Q: The target is the type IV secretion system putative lipoprotein virB7 from Sphingomonas.

Target sequence: MKRSLLALPIAAMLAGCLSTPPPPPAPYRAIGTEPFWNLLIDEHHITFTQMDGQPVQQPTPRPINGIAGEIYQTPRIHVNIVHSRSCSDGMSDRVYPDTVQVDVDGRRFNGCGGL

Starting nanobody: EVQLVESGGGLVQPGGSLRLSCAASRFISDAKYLYWVRQAPGKGLEWVSEIDGDDGDTKYPDSVKGRFTISRDNAKNTLYLQMNSLRPEDTAVYYCAALYEYRTGGSYYQRLYRGQGTLVTVSS

Modelled complex:
């Protein structure tokens, strides 16, 4: 049996770092305090975290934008963000620009975001 | 795995003071948020304080504002809750909690840890 050896091309991938990429945008953050929860939206994931239980993470969809804010819809997490409102968490002197509602696995959570 | 261990609970008279401590097995200077929460008998968890790990901003509900102070000592790796002017309704198991955040592949990930709790009883 004679096998013809085909010369495999040497793939010398020289990745030069000729420029630095821009830093990724800061994530969007929302919180609630009754019960406690955190929401984090970045380019790749929406993450919802409570004091009890495992985090829920979903791929970040393209938002539905409106005059008053944005909506993110995934199979397990729905986020409604309303801009230009004064929002207090009731627990700090901090004032948030956004009122936020999150539905996770059929449960509704209310809070503030945008800082 | 992060372990958090609370201490300093006990029996105290109304109007008294206690200082709770929370020792952590991971640097608290790396935490995004640090918390105290409490659970009174037959009730759900009540959030009683937060310190933002980045800017040191603090949060308190009206029920404890002006009486409780959250603080940290990064060198001792310890979170504190100073409780003054204690009332019978402050009776609860107090837990510390820490939220750690890390970034990989351009995404942010969070992990929340909570200790086992320390009992505070405010009674004559």
């Amino acid at each position: 049996m004679k096998r013809s050896l085909l010369a495999l091309p040497i793939a010398a991938m020289l990745a030069g770092c000729l420029s630095t990429p821009p830093p990724p945008p800061a994530p969007y953050r929302a919180i609630g305090t009754e019960p406690f929860w955190n929401l984090l939206i970045d380019e790749h994931h929406i993450t919802f975290t409570q004091m009890d239980g495992q985090p829920v993470q979903q791929p970040t969809p393209r938002p539905i934008n409106g005059i008053a804010g944005e909506i993110y819809q995934t199979p397990r997490i729905h986020v409604n963000i309303v801009h230009s409102r004064s929002c207090s968490d009731g627990m700090s002197d901090r004032v948030y620009p956004d009122t936020v509602q999150v539905d996770v696995d059929g449960r509704r959570f209310n809070g503030c975001g945008g800082l | 795995e992060v372990q958090l261990v609370e201490s300093g609970g006990g029996l105290v008279q109304p109007g008294g003071s206690l200082r709770l401590s929370c020792a952590a097995s991971r640097f608290i200077s790396d935490a995004k948020y640090l918390y105290w929460v409490r659970q009174a008998p037959g009730k759900g968890l009540e959030w009683v304080s937060e310190i933002d790990g980045d800017d040191g901003d603090t949060k308190y509900p009206d029920s404890v504002k002006g009486r409780f102070t959250i603080s940290r000592d990064n060198a001792k790796n310890t979170l504190y809750l100073q409780m003054n002017s204690l009332r019978p309704e402050d009776t609860a198991v107090y837990y510390c909690a820490a939220l750690y955040e890390y970034r990989t592949g351009g995404s942010y990930y969070q992990r929340l840890y909570r200790g086992q709790g320390t009992l505070v009883t405010v009674s004559s």

A: Every structure and binding effect discussed here is a computer prediction, not a measurement.

Q: With the starting nanobody as the baseline, what does S107R+Y108F in CDR3 do?

A: It underperforms in silico. In the baseline, S107 rests against the target's H44 and hydrogen-bonds to H45, while Y108 lies against the target's P27, L40 and D42, with a backbone hydrogen bond to D42. The mutant has no reliable placement on the target, so neither mutation can be singled out.

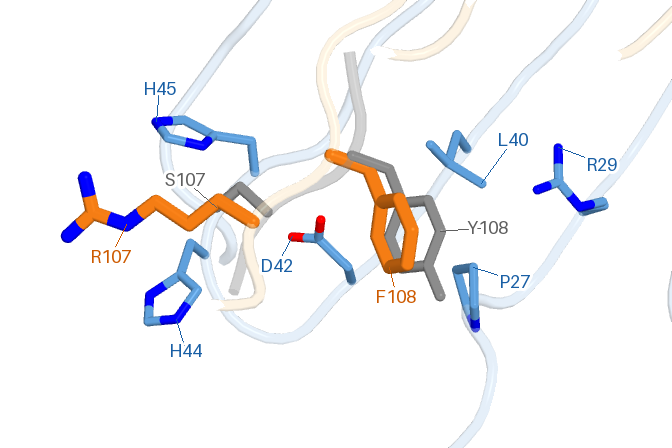
S107R+Y108F, with old side chains in gray, new ones in orange, and target residues including P27, L40, D42, H44 and H45 in blue. These views use one predicted model apiece and draw its polar contacts as dashes; a bond that most other predictions lack is treated as absent in the text.

Q: What about L99F, also in CDR3?

A: It ranks worse. L99 only grazes the target's N38 and T49, and the phenylalanine version yields no trustworthy complex. There may be too little room for a rigid ring, but the contacts do not establish that.

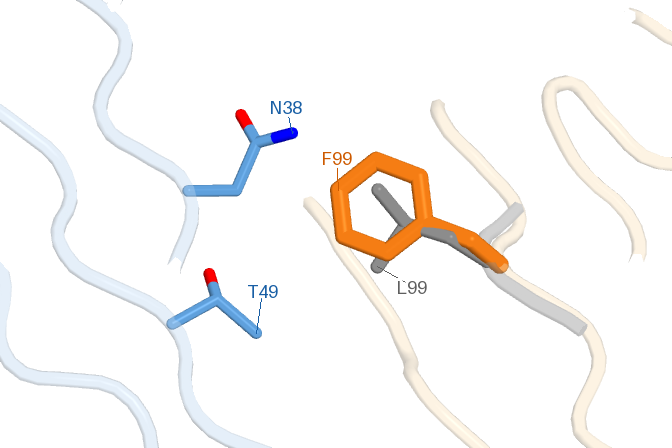
L99F beside target residues N38 and T49.

Q: How does D52I in CDR2 fare?

A: It outperforms the baseline in silico and replaces it. The binder's D52 forms a salt bridge with the target's R94, which isoleucine hardly reaches. Elsewhere, binder L99 settles against target T49, while binder D57 loses its close packing with R94. These contacts do not clearly explain why giving up a salt bridge is favored.

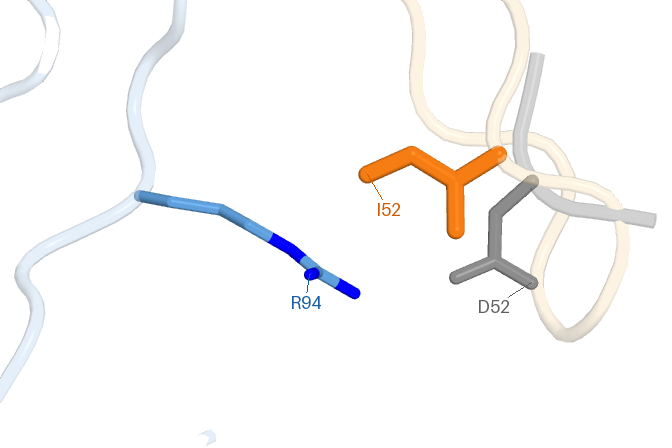
D52I next to the target's R94.

Q: What happens with Y108P?

A: It is predicted to impair binding severely. Y108 covers the target's P27, L40 and D42, and with proline no dependable binding arrangement emerges. Proline lacks both the broad aromatic ring and the backbone NH, and it restricts loop shape; any of these could matter.

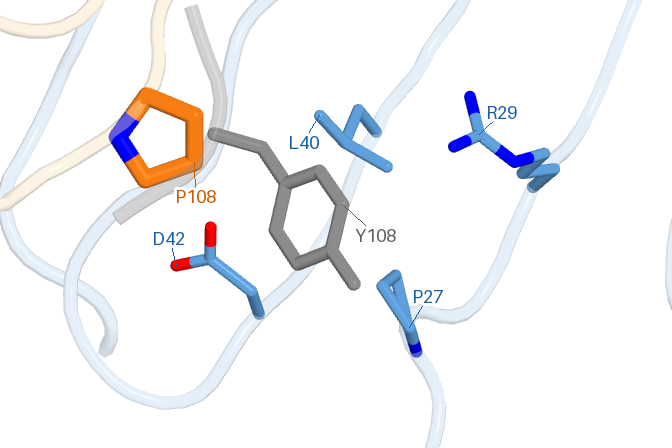
Y108P with target residues P27, R29, L40 and D42.

Q: And L99S?

A: It ranks far worse. In this baseline L99 sits against the target's T49, whereas the serine variant cannot be placed with confidence. Since a larger aromatic and a small polar residue both fare worse, the position seems to suit a medium-sized aliphatic side chain.

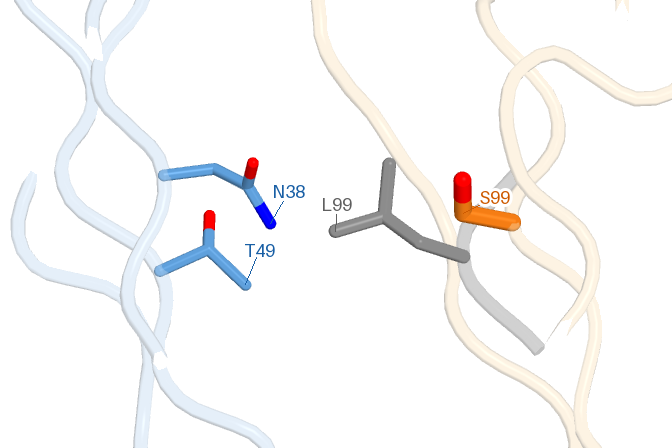
L99S near the target's N38 and T49.

Q: What comes of Y108I+L112D in CDR3?

A: The pair underperforms badly in silico. It removes the ring lying over the target's P27 and L40, along with a leucine touching the target's T49 and M51. The new contacts are uncertain. A carboxylate beside nonpolar M51 could be costly, as could losing the ring, but this trial cannot separate the two.

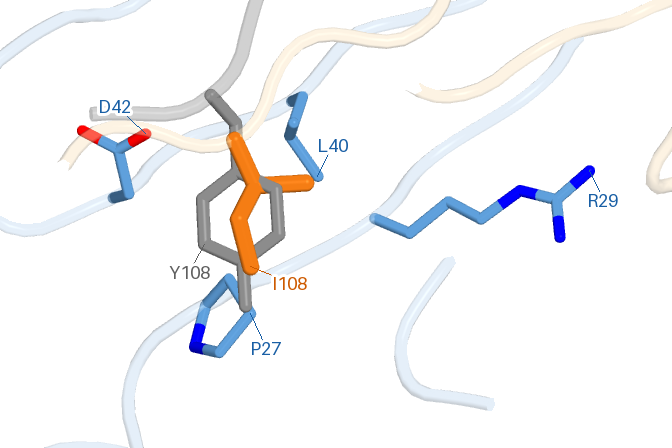
Y108I among target residues P27, R29, L40 and D42.

Q: How about E50M+K59W in CDR2?

A: The modelled interface improves, and both mutations join the baseline. Binder E50 has no steady partner, whereas methionine reaches the target's F36. K59 forms a salt bridge with target D89, touches S92 and hydrogen-bonds to Y96; tryptophan instead hydrogen-bonds to D89 and spreads across D89, M91, S92 and R94.

Binder Y33 also gains contact with target N38, and target M51 now meets binder W47 while losing A97. Broader nonpolar coverage plausibly outweighs the lost salt bridge, though each mutation's share is unknown.

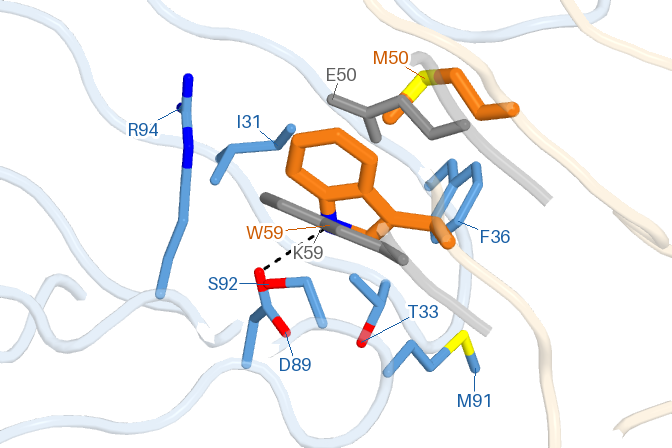
E50M+K59W with target residues including F36, D89, M91, S92 and R94.

Q: What does D57T do in the same loop?

A: It is predicted to improve binding and is carried forward. The aspartate's salt bridge with the target's R94 gives way to threonine packing against that arginine. Binder D55 already pairs with R94, so another charge at position 57 may offer less than a compact neutral neighbor.

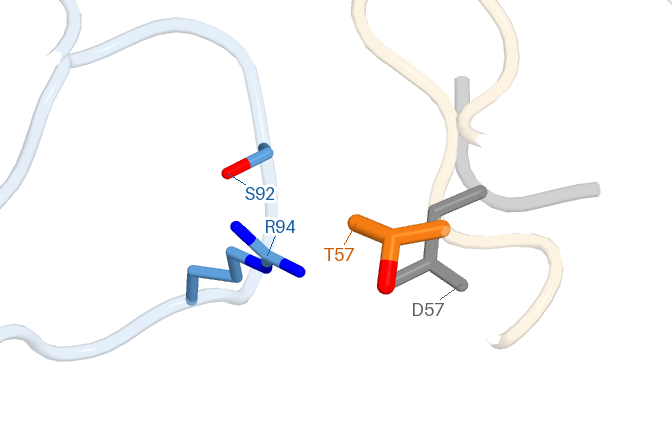
D57T alongside target residues S92 and R94.

Q: And W59R+S107R?

A: This ranks far worse. W59 lies across the target's I31, M91, S92 and R94 and hydrogen-bonds to D89, while S107 meets the target's H44 and H45. No credible complex is predicted with the arginines. Lost ring packing, repulsion from R94 and crowding near the histidines are all possible causes.

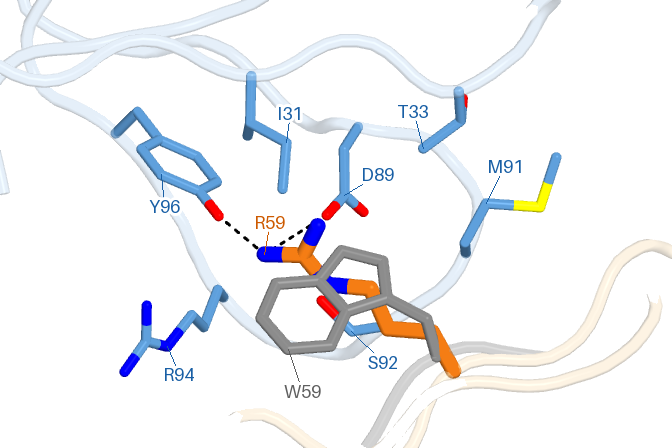
W59R amid target residues including I31, D89, M91, S92 and R94.

Q: What is the effect of Y33E+T58S, spanning CDR1 and CDR2?

A: It is predicted to impair binding greatly. Y33 leans on the target's I31 and N38, whereas T58 only brushes the target's M91 and S92. The mutant's placement is unresolved. Exchanging a ring for a charge beside nonpolar I31 seems the likelier cause, although that change is not isolated.

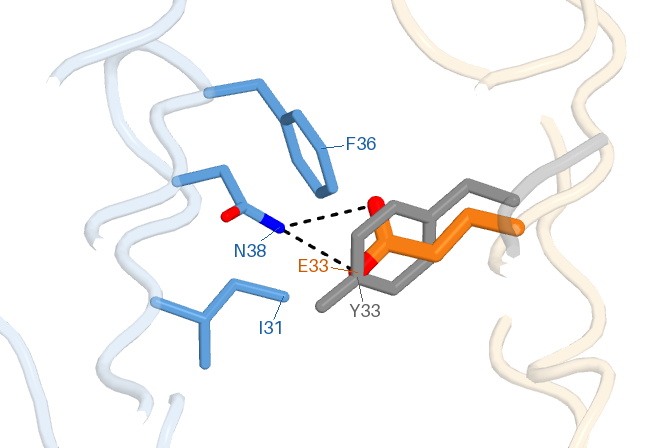
Y33E with the target's I31, F36 and N38.

Q: How does E101V+Y108V in CDR3 compare?

A: It underperforms by a wide margin in silico. E101 makes a salt bridge with the target's R29, and Y108 spans the target's P27, L40 and D42. The valines' contacts cannot be assigned reliably, but these short, neutral side chains supply neither the charge nor the reach, which may explain the drop.

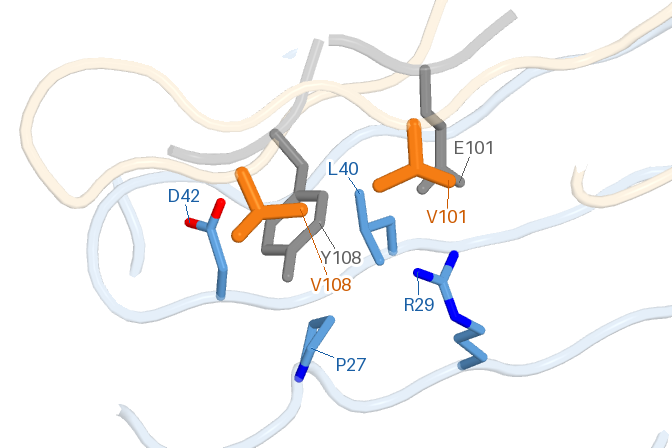
E101V+Y108V beside target residues P27, R29, L40 and D42.

Q: What about T57Q+W59H in CDR2?

A: The modelled interface deteriorates sharply. Glutamine, like threonine, lies against the target's R94. Histidine keeps the hydrogen bond to target D89 and the contact with S92, but loses tryptophan's packing with I31, M91 and R94.

A new hydrogen bond from binder Y33 to target N38 and a contact between binder M50 and target I31 do not compensate. This suggests that tryptophan's breadth matters beyond its hydrogen bond, though T57Q may contribute.

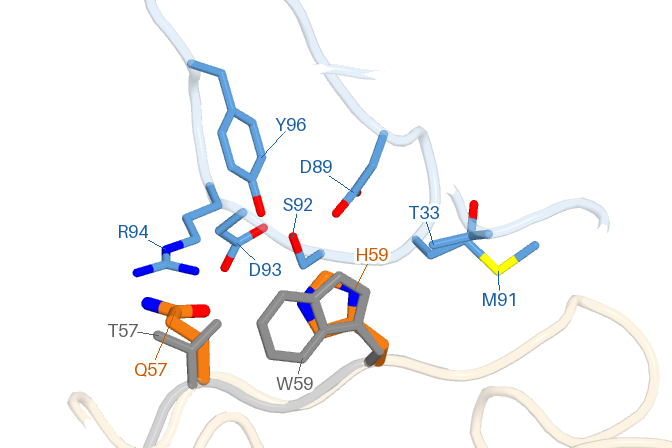
T57Q+W59H with target residues including D89, M91, S92 and R94.

Q: Where does T57W+Y109H land?

A: It ranks about the same, so the baseline stays. Tryptophan keeps threonine's contact with the target's R94 and adds D93. In CDR3, Y109 rests on the target's H45 and Q57, while histidine only skims Q57. Binder S107 gains a hydrogen bond to target D42, and binder L99 loses its packing with target T49. Gains and losses may cancel, or both mutations may matter little.

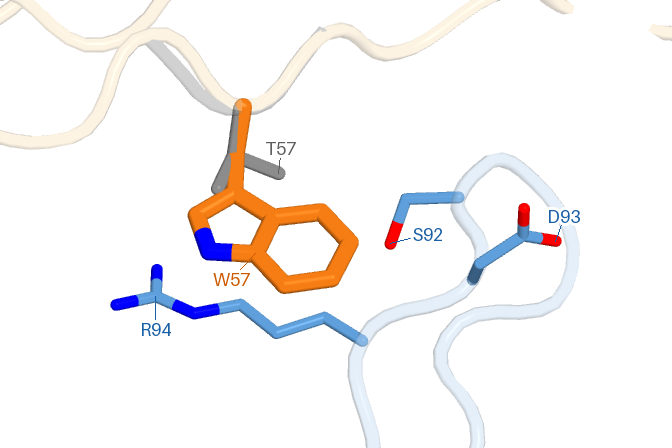
T57W near target residues S92, D93 and R94.

Q: What happens with Y33F+I52D?

A: The pair outperforms the baseline in silico, and both mutations are kept. At binder position 33, the ring stays on the target's I31 and trades N38 for F36, a fitting neighbor for a ring without a hydroxyl. Binder position 52 regains its original aspartate and the salt bridge to target R94, which isoleucine scarcely touches. Binder L99 loses its packing against target T49.

Given the earlier gain from D52I, aspartate may suit the position better now that its neighbors have changed, or Y33F may supply the benefit.

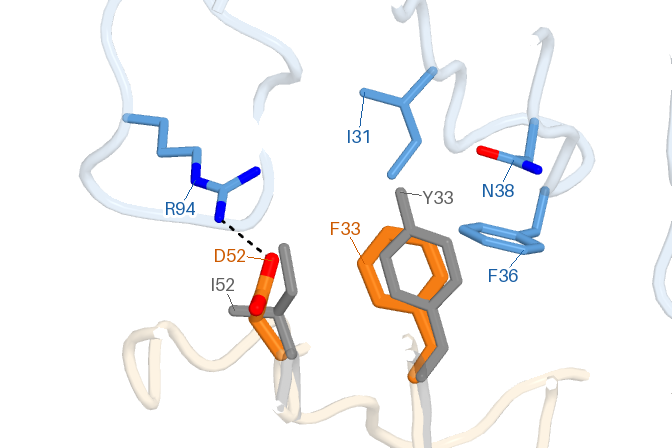
Y33F+I52D with the target's I31, F36, N38 and R94.

Q: And D55Y+E101I, in CDR2 and CDR3?

A: It ranks much worse. D55 forms a salt bridge with the target's R94, while E101 pairs with the target's R29 and touches L40. The mutant finds no convincing position on the target. Neither replacement is charged, so losing one or both salt bridges is a reasonable explanation.

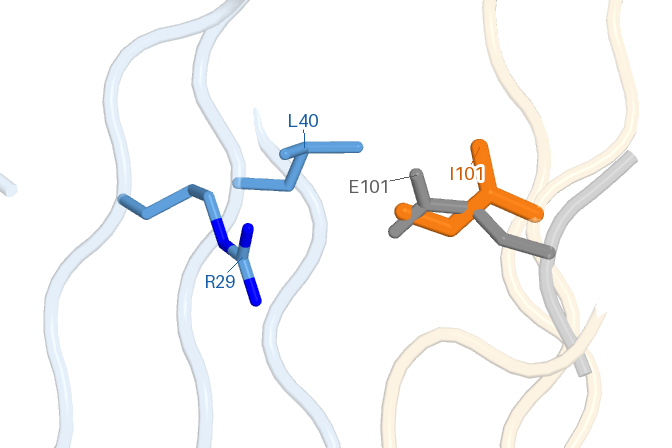
E101I next to target residues R29 and L40.

Q: What does S107G+Y108F do?

A: It performs about equally in silico, leaving the baseline unchanged. Serine's packing against the target's H44 becomes glycine's faint contact with D42, H44 and H45. Phenylalanine preserves tyrosine's contacts with target P27, L40 and D42, including the backbone hydrogen bond, and adds another to target Q57. Binder F33 also gains contact with target N38.

The hydroxyl of Y108 thus looks dispensable, which points to arginine as the likelier problem in S107R+Y108F, although the baselines differ.

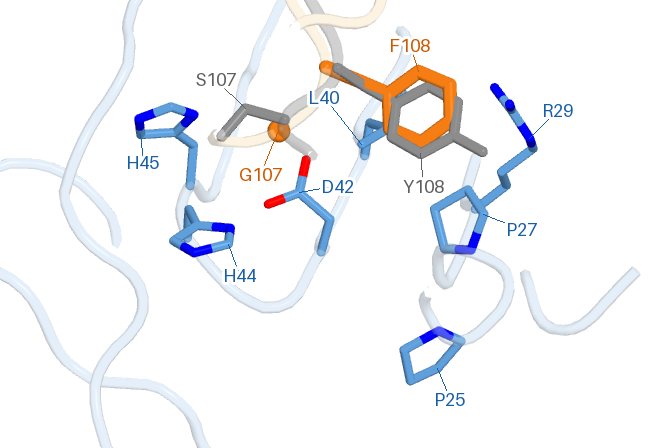
S107G+Y108F with target residues including P27, L40, D42, H44 and H45.

Q: Which design is best overall?

A: The one carrying Y33F+E50M+D57T+K59W, with the binder's original D52 restored. It ranks far better than the starting nanobody, and its interface is predicted with confidence.

Final nanobody: EVQLVESGGGLVQPGGSLRLSCAASRFISDAKFLYWVRQAPGKGLEWVSMIDGDDGTTWYPDSVKGRFTISRDNAKNTLYLQMNSLRPEDTAVYYCAALYEYRTGGSYYQRLYRGQGTLVTVSS

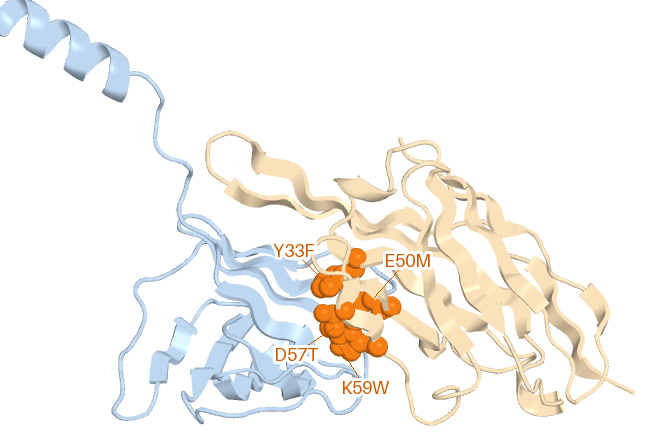
The whole final complex, with the target in pale blue, the binder in pale orange and side chains that differ from the start as orange spheres.

Q: What does this target want from a binder?

A: The predictions favor broad nonpolar coverage of the target's I31, F36 and M91, supplied by binder F33, W47, M50 and W59. Tryptophan at 59 combines that coverage with a hydrogen bond to target D89. Binder Y35, V37, W47 and L112 gather around target M51, while binder Y60 makes a backbone hydrogen bond with target M91, and binder Q110 hydrogen-bonds to target N38 and T49. Several of these roles rest on modelled contacts alone.

They also favor acidic partners for the target's arginines: binder E101 for R29, and D55 for R94, with less clear support for binder D52. Neutral threonine is preferred to aspartate at binder position 57. In CDR3, they favor tyrosine or phenylalanine at 108 over target P27 and L40, leucine at 99, and probably a small residue at 107.

The clearest changes to avoid in the binder are proline at 108 and phenylalanine or serine at 99. Paired mutations also argue, less directly, against branched aliphatic residues at 108, histidine or arginine at 59, acids at 33 or 112, and removing the charges at 55 and 101.